The starting design is a 113-residue nanobody modelled against a phage tail assembly chaperone from Aureimonas phyllosphaerae, with all three of its binding loops, CDR1 to CDR3, touching the target.

Target sequence: MRIDFTRTLQSINGVPLALEVNEDGTVKTPATLGSVATTAVMAPRVVNGETQAASGPEALRALSLSLRIYEATEPLEITAEDVVYLKERIAEHWTLPIVVGRAWQMLEGA

Starting nanobody: EVQLVESGGGVVQPGGSLRLSCVASRINFELHGMAWYRQTPGNQRDWLATILVNGATLYADSVKGRFTVSRDNAKNTVYLQMNSLRPEDTALYYCRDVLLGYWGQGTLVTVSS

Backbone model:
């Protein structure tokens, strides 16, 4: 699947979802699919309130995928297995419907 | 510019408690993990605690069981409750925005008899 990780996430009303705003309230740093995805896969995993240590293979997967996403300026070809992995990690980390829902739409081709 | 402003530092006797606050501006706070660090003169900043977007908390071994990190998203504030304070907890305490990497200016905690 080809996924554009540079796309911005939008709030319900279509305005870009800000991570950071300028002094005048305008968006300084928008949330992008890439930033949302890479933050999630590089975050500690937490199960039942406890941090889970990443195995070597898991850490390599997260890092390799994050680097490809971070460097991409064009739509990126990723496997269906990696799409499932990204969706799981994003839902675990962000939990908020506006972030998770928008990111899942983009990862499903919307 | 993002501003992180710590407060609540002061002088306390060993065994005492303090609660630190850090108020954030110009970030969409509920989307940011927040962390606490401390620094003594001549040393690097030591990580103490992190609170993630999903509410999960992580602690350094040196403070586990004594310090508690919490957040109030309605007030754009992260807290550090420090109990059973020891002289070796004397330091300048900083909050940090984990997502974007901004630092506060710090608040001084002194634990002495």
């Amino acid at each position: 699947m080809r996924i554009d990780f540079t796309r911005t996430l939008q709030s319900i009303n279509g305005v870009p979802l800000a991570l950071e705003v300028n002094e005048d309230g305008t968006v300084k740093t928008p949330a992008t699919l890439g930033s949302v995805a890479t933050t999630a896969v590089m975050a500690p995993r937490v199960v039942n309130g406890e941090t889970q240590a990443a195995s070597g293979p898991e850490a390599l997967r997260a890092l390799s995928l994050s680097l490809r996403i971070y460097e991409a300026t064009e739509p990126l070809e990723i496997t269906a297995e990696d799409v499932v992995y990204l969706k799981e990690r994003i839902a675990e980390h962000w939990t908020l419907p506006i972030v998770v829902g928008r990111a899942w739409q983009m990862l499903e081709g919307a | 510019e993002v501003q992180l402003v710590e407060s609540g530092g002061g002088v306390v006797q060993p065994g005492g408690s303090l609660r630190l606050s850090c108020v954030a501006s110009r970030i969409n706070f509920e989307l940011h993990g927040m962390a606490w660090y401390r620094q003594t003169p001549g040393n690097q900043r030591d990580w103490l605690a992190t609170i993630l977007v999903n509410g999960a908390t992580l602690y350094a071994d040196s403070v586990k069981g004594r310090f508690t990190v919490s957040r109030d998203n309605a007030k754009n504030t992260v807290y550090l409750q420090m109990n059973s304070l020891r002289p070796e907890d004397t330091a300048l305490y900083y909050c940090r925005d984990v997502l974007l990497g901004y630092w506060g200016q710090g608040t001084l905690v002194t634990v002495s008899s």

Every structure and binding outcome described here is computed rather than measured. Residues are numbered sequentially along each chain, not by an antibody scheme, and belong to the binder unless marked as the target's.

CDR1 runs along a target strand, where R26 and N28 form backbone hydrogen bonds with target V21 and L19, while L31 rests against target L17, L19 and W94. CDR2 meets the target loop residues P44, V46 and T51, and also reaches target E92 and W94. CDR3 lies against target L19, E20 and T39. Each mutant is built from and compared with the baseline, the best design so far.

Is L58G, in CDR2, predicted to improve or spoil binding to the target?

Result: It is predicted to improve it, and L58G joins the baseline. Leucine rests against target P44 and T51, whereas glycine only grazes the latter. In exchange, L52 reaches target T51, and T57 forms backbone hydrogen bonds with target G49 and T51. Glycine, flexible and without a side chain, probably lets the backbones settle together.

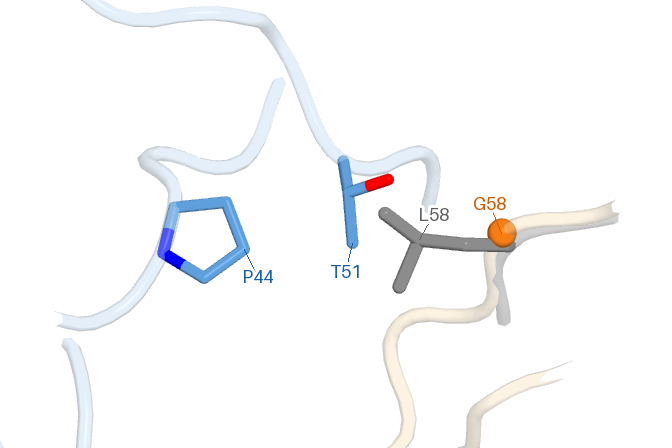
L58G beside target P44 and T51, with the old side chain in gray, the new residue in orange and the target's residues in blue. Throughout, dashed lines are the polar contacts of just the one model drawn; some don't hold up in repeat predictions, and the text doesn't count them.

Does the CDR3 mutant Y102K hold on to the target more tightly?

Result: Seemingly not; its predicted grip loosens. Tyrosine lies against target E20 and hydrogen-bonds to it, while lysine finds no lasting contact. A56 gains contact with target G49, but R26 and H32 lose packing against target V21 and L19. An opposite charge near the glutamate apparently cannot replace a well-placed ring and hydroxyl.

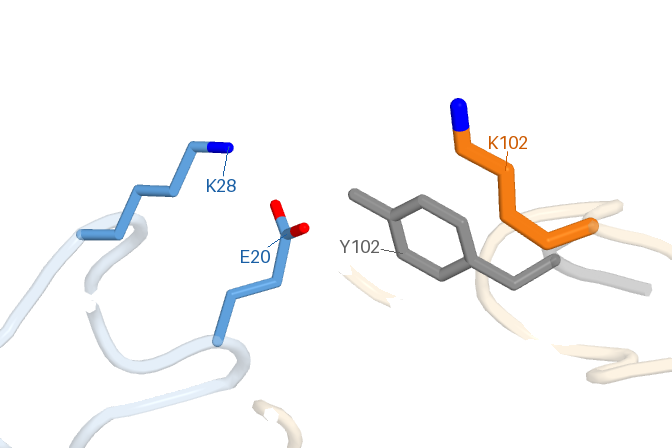
Y102K with target E20 and K28.

Pick the word for predicted binding after L31N, in CDR1: stronger or weaker?

Result: Much weaker. Leucine nestles among target L17, L19 and W94, but with asparagine the nanobody cannot be placed reliably, so its new contacts are unknown. A polar amide is probably a poor partner for this hydrophobic patch.

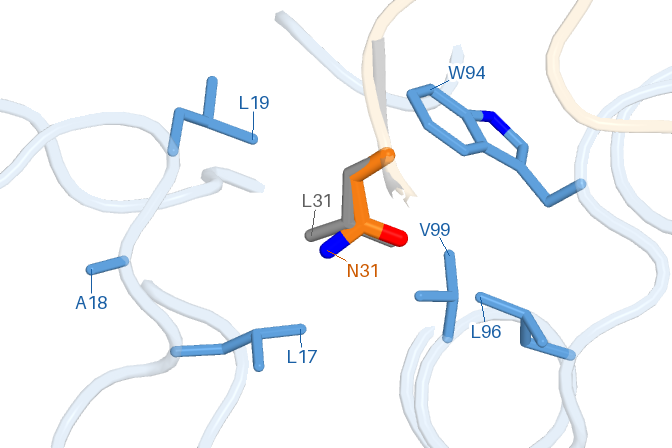
L31N laid onto the earlier design's pose, with target L17, L19, W94 and V99.

Does G58Y improve complementarity between CDR2 and the target?

Result: No, predicted binding worsens sharply. Tyrosine packs against target P44 and T51, as the original leucine does, but T57 loses its bond to target G49. L52 also parts from target T51, and L31 from target L17. Bulk here seems to cost the neighbours more than it contributes.

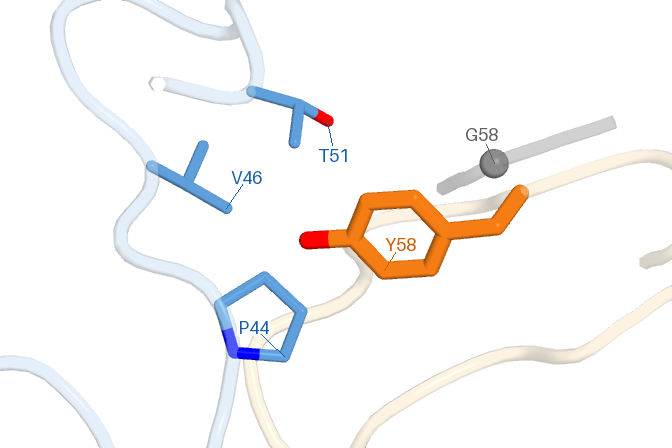
G58Y with target P44, V46 and T51.

Would you expect N28F, in CDR1, to help or harm binding?

Result: It is predicted to harm it greatly. Phenylalanine keeps the backbone bond to target L19 but loses asparagine's packing there and its hydrogen bond to the target A18 backbone. E30 and L31 also lose contact with target L96 and L17, respectively. The small amide may pin CDR1 in a way that a nonpolar ring cannot.

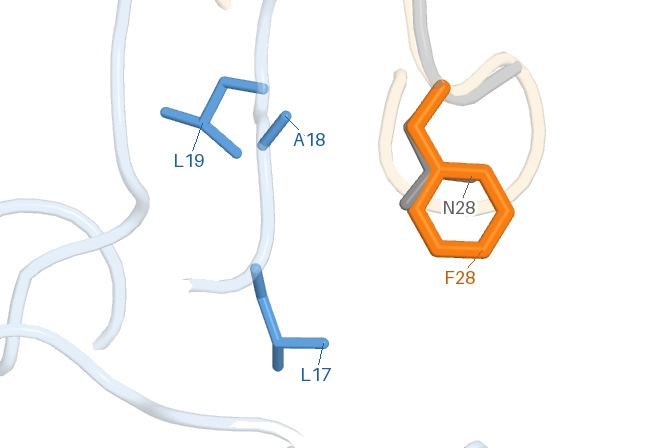
N28F with target L17, A18 and L19.

Does T57I, in CDR2, give the nanobody a tighter hold?

Result: Seemingly not; the modelled hold is far looser. Threonine's backbone bonds to target G49 and T51 vanish, and isoleucine makes no stable contact instead. Although those bonds do not involve the side chain, a larger group without a hydroxyl may disturb the loop shape they require.

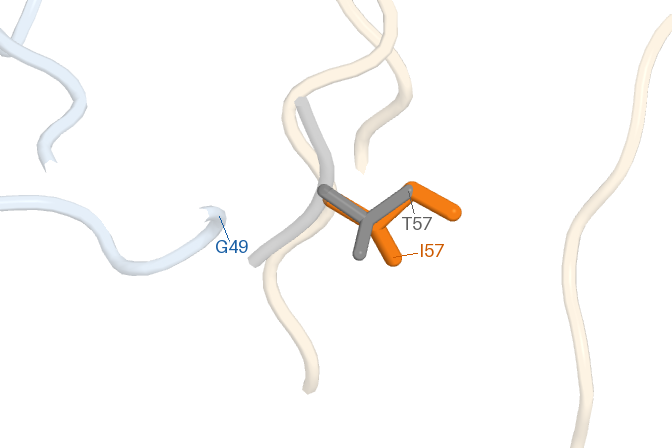
T57I with target G49.

Is binding expected to be stronger or weaker with I27M, in CDR1?

Result: Weaker. Isoleucine only brushes target L19 and E20, and methionine adds an equally faint touch on target V21. V2 gains a backbone hydrogen bond to target E20, but N28 and H32 stop packing against target L19. Position 27 may matter mainly by positioning its neighbours.

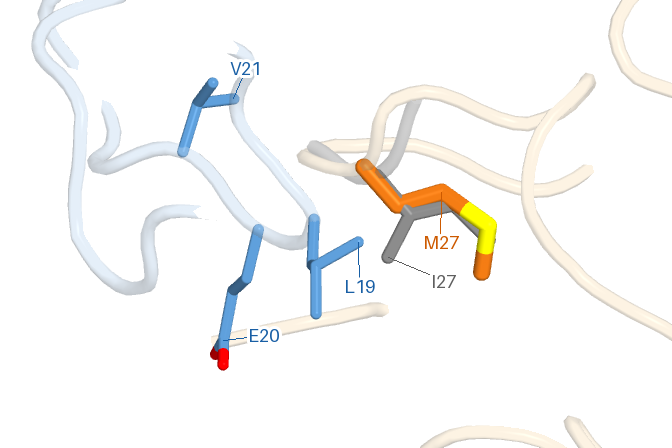
I27M with target L19, E20 and V21.

Does L99F make CDR3 a better fit for the target?

Result: No, computed binding is far worse. Phenylalanine retains leucine's contacts with target L19 and T39 and adds target W94, yet R26 and Y102 lose packing against target V21 and E20. The larger ring may nudge the nanobody out of its fit along the target strand.

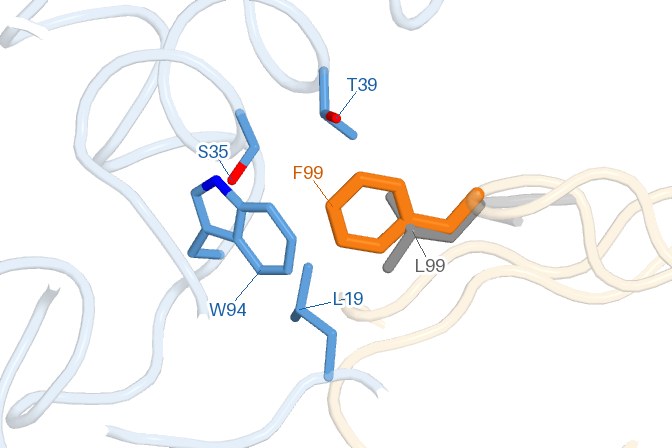
L99F with target L19, S35, T39 and W94.

Does the CDR1 edit H32I tend to improve or spoil binding?

Result: It spoils predicted binding badly. Histidine lies against target L19 and hydrogen-bonds to its backbone, whereas isoleucine hardly reaches it. R26 and L31 also lose packing against target V21 and L17. Even beside a leucine, the useful feature seems to be a side chain that can bond to the backbone.

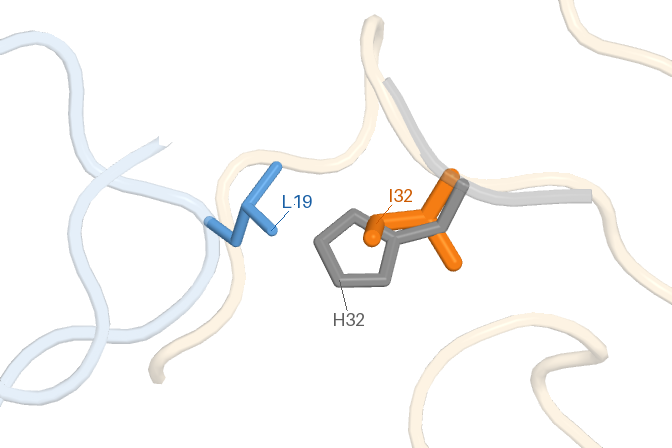
H32I with target L19.

Does the CDR1 mutant L31M grip the target more firmly?

Result: Seemingly not; its predicted grip stays similar, and the baseline keeps leucine. Methionine still meets target L19 and W94, and trades target L17 for V99. Set beside L31N, this suggests that the patch needs a hydrophobic partner but allows some freedom of shape.

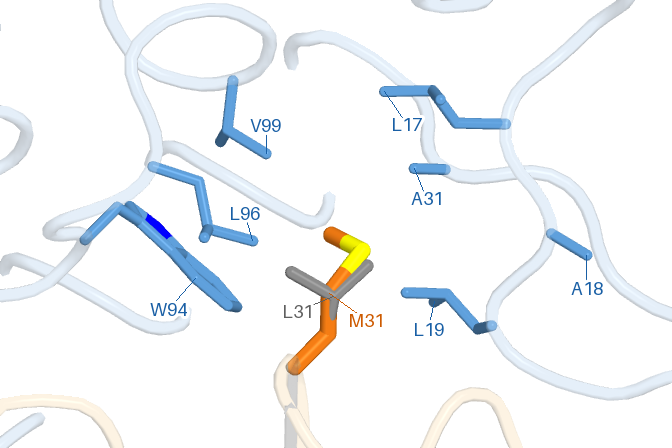
L31M with target L17, L19, W94 and V99.

Which describes modelled binding with L52E, in CDR2: stronger or weaker?

Result: Weaker. Leucine sits against target P44 and T51, while glutamate merely skims these and target H93. R26 also loses its packing against target V21. A carboxylate, costly to remove from water, probably suits this spot less well than a nonpolar group.

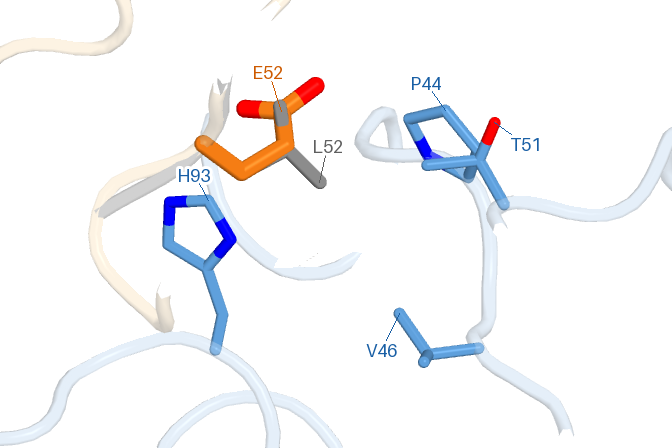
L52E with target P44, V46, T51 and H93.

Does G58S improve the match between CDR2 and the target?

Result: No, predicted binding worsens. Like glycine, serine only grazes target T51, but L52 loses its packing there, and T57 loses its backbone bonds to target G49 and T51. With leucine, tyrosine and serine all behind glycine, this position appears to need either minimal size or glycine's backbone freedom.

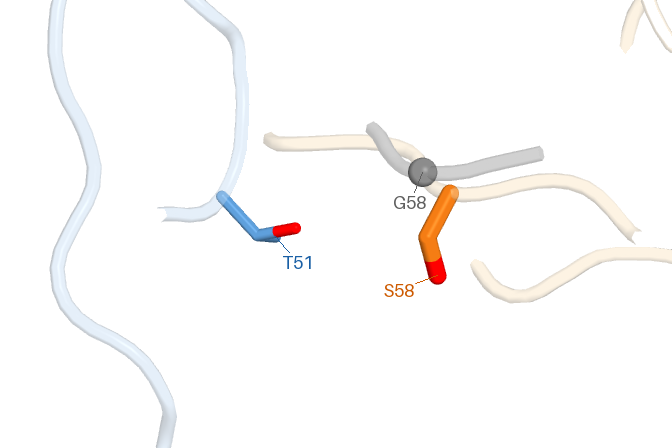
G58S with target T51.

Is A56G, in CDR2, likely to help or harm binding?

Result: It is predicted to help, and A56G joins L58G in the baseline. Alanine packs against target V46, whereas glycine only lightly touches target V46, G49 and T51. The contacts do not explain the gain, though added flexibility might ease the backbone pairing at neighbouring T57.

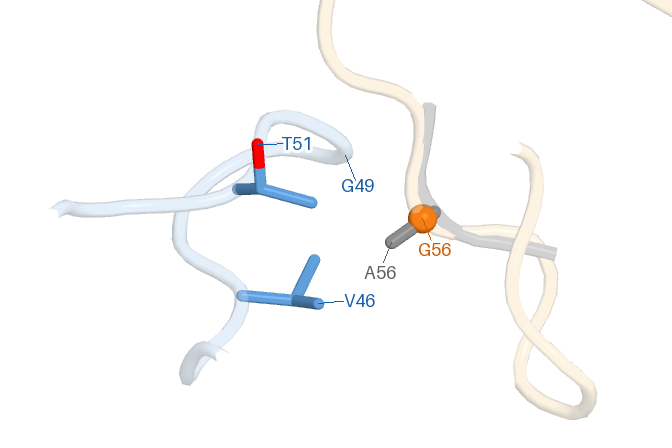
A56G with target V46, G49 and T51.

Does the CDR1 mutant R26L cling to the target more tightly?

Result: Seemingly yes; its predicted grip tightens, and R26L is carried forward. Leucine gives up arginine's salt bridge to target E23 but keeps the backbone bond to target V21 and the packing against both. Framework residue E1 gains a backbone hydrogen bond to target E23. That bond may offset the lost charge pair, which often contributes little when exposed to water.

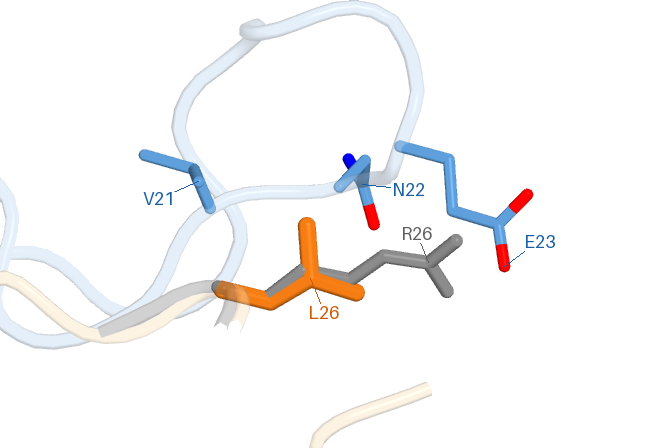
R26L with target V21, N22 and E23.

On this updated baseline, does L31N make predicted binding stronger or weaker?

Result: Much weaker again. Leucine contacts target L17, L19 and W94, while the asparagine mutant has no dependable placement. A56G and R26L apparently cannot make up for losing this hydrophobic anchor in CDR1.

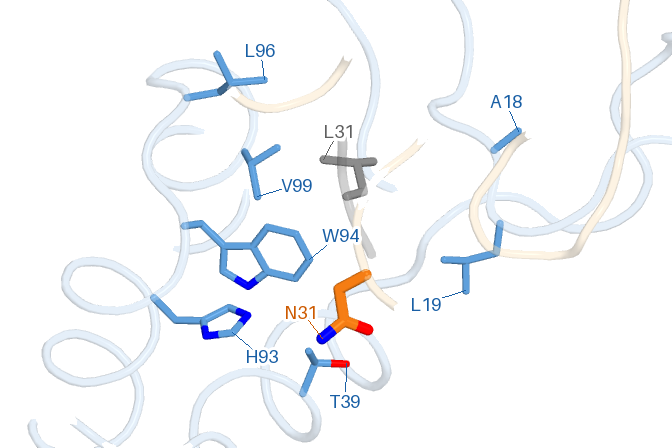
L31N with target L19, W94, L96 and V99.

Does L99Y, in CDR3, improve complementarity at the interface?

Result: No, modelled binding worsens. Tyrosine keeps leucine's contacts with target L19 and T39, adds target S35 and W94, and hydrogen-bonds to that serine's side chain and backbone. These gains leave the decline unexplained. Since phenylalanine also falls short, the site may disfavor aromatic bulk, with tyrosine's hydroxyl perhaps recovering part of the cost.

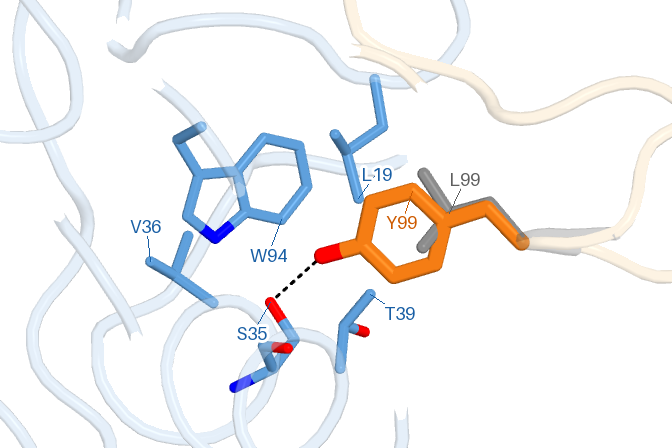
L99Y with target L19, S35, T39 and W94.

Does E30K, in CDR1, tend to improve or spoil binding?

Result: It seems to do neither in the prediction, so E30 stays. Glutamate and lysine both lean against target L96. Indifference to reversing the charge suggests that this contact relies on the carbon portion of the side chain.

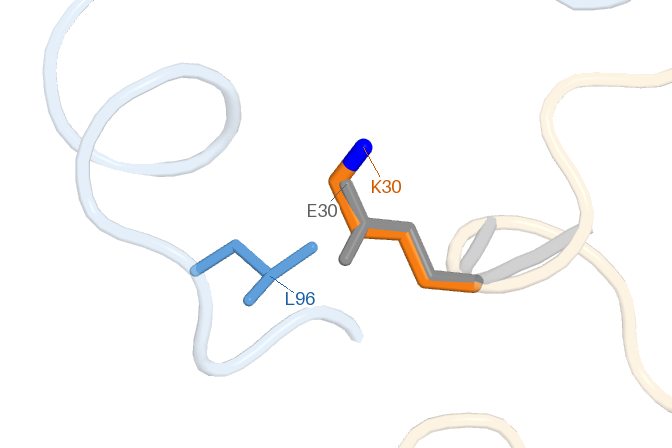
E30K with target L96.

The best design overall is R26L/A56G/L58G. It is predicted to bind far better than the starting nanobody, and its interface is modelled with confidence.

Final nanobody: EVQLVESGGGVVQPGGSLRLSCVASLINFELHGMAWYRQTPGNQRDWLATILVNGGTGYADSVKGRFTVSRDNAKNTVYLQMNSLRPEDTALYYCRDVLLGYWGQGTLVTVSS

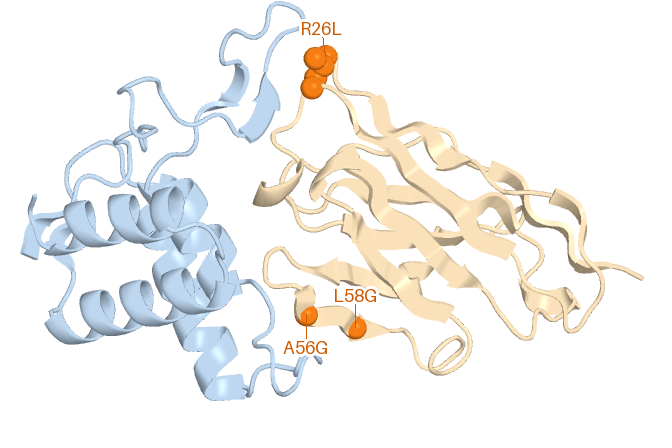
The whole final complex, with the target in pale blue, the binder in pale orange and R26L/A56G/L58G marked by orange spheres.

For this target, the predictions favor a hydrophobic anchor combined with backbone pairing. Position 31 needs a nonpolar side chain, leucine or methionine, against target L19 and W94, and position 99 does best with leucine against target L19 and T39. N28 and H32 supply polar groups that bond to the backbone of target A18 and L19, while Y102 offers a ring and hydroxyl to target E20. Leucine is preferred to arginine at 26, and position 30 accepts either charge.

In CDR2, the predictions favor glycine at 56 and 58, threonine at 57 for backbone pairing with target G49 and T51, and leucine at 52 against target P44 and T51. They argue against asparagine at 31, glutamate at 52, lysine at 102, methionine at 27, aromatic rings at 99 and even a small side chain at 58. They also discourage swapping the polar residues at 28, 32 and 57 for hydrophobic ones. Preserving hydrogen bonds to this target's backbone appears to matter more than adding contact through larger side chains.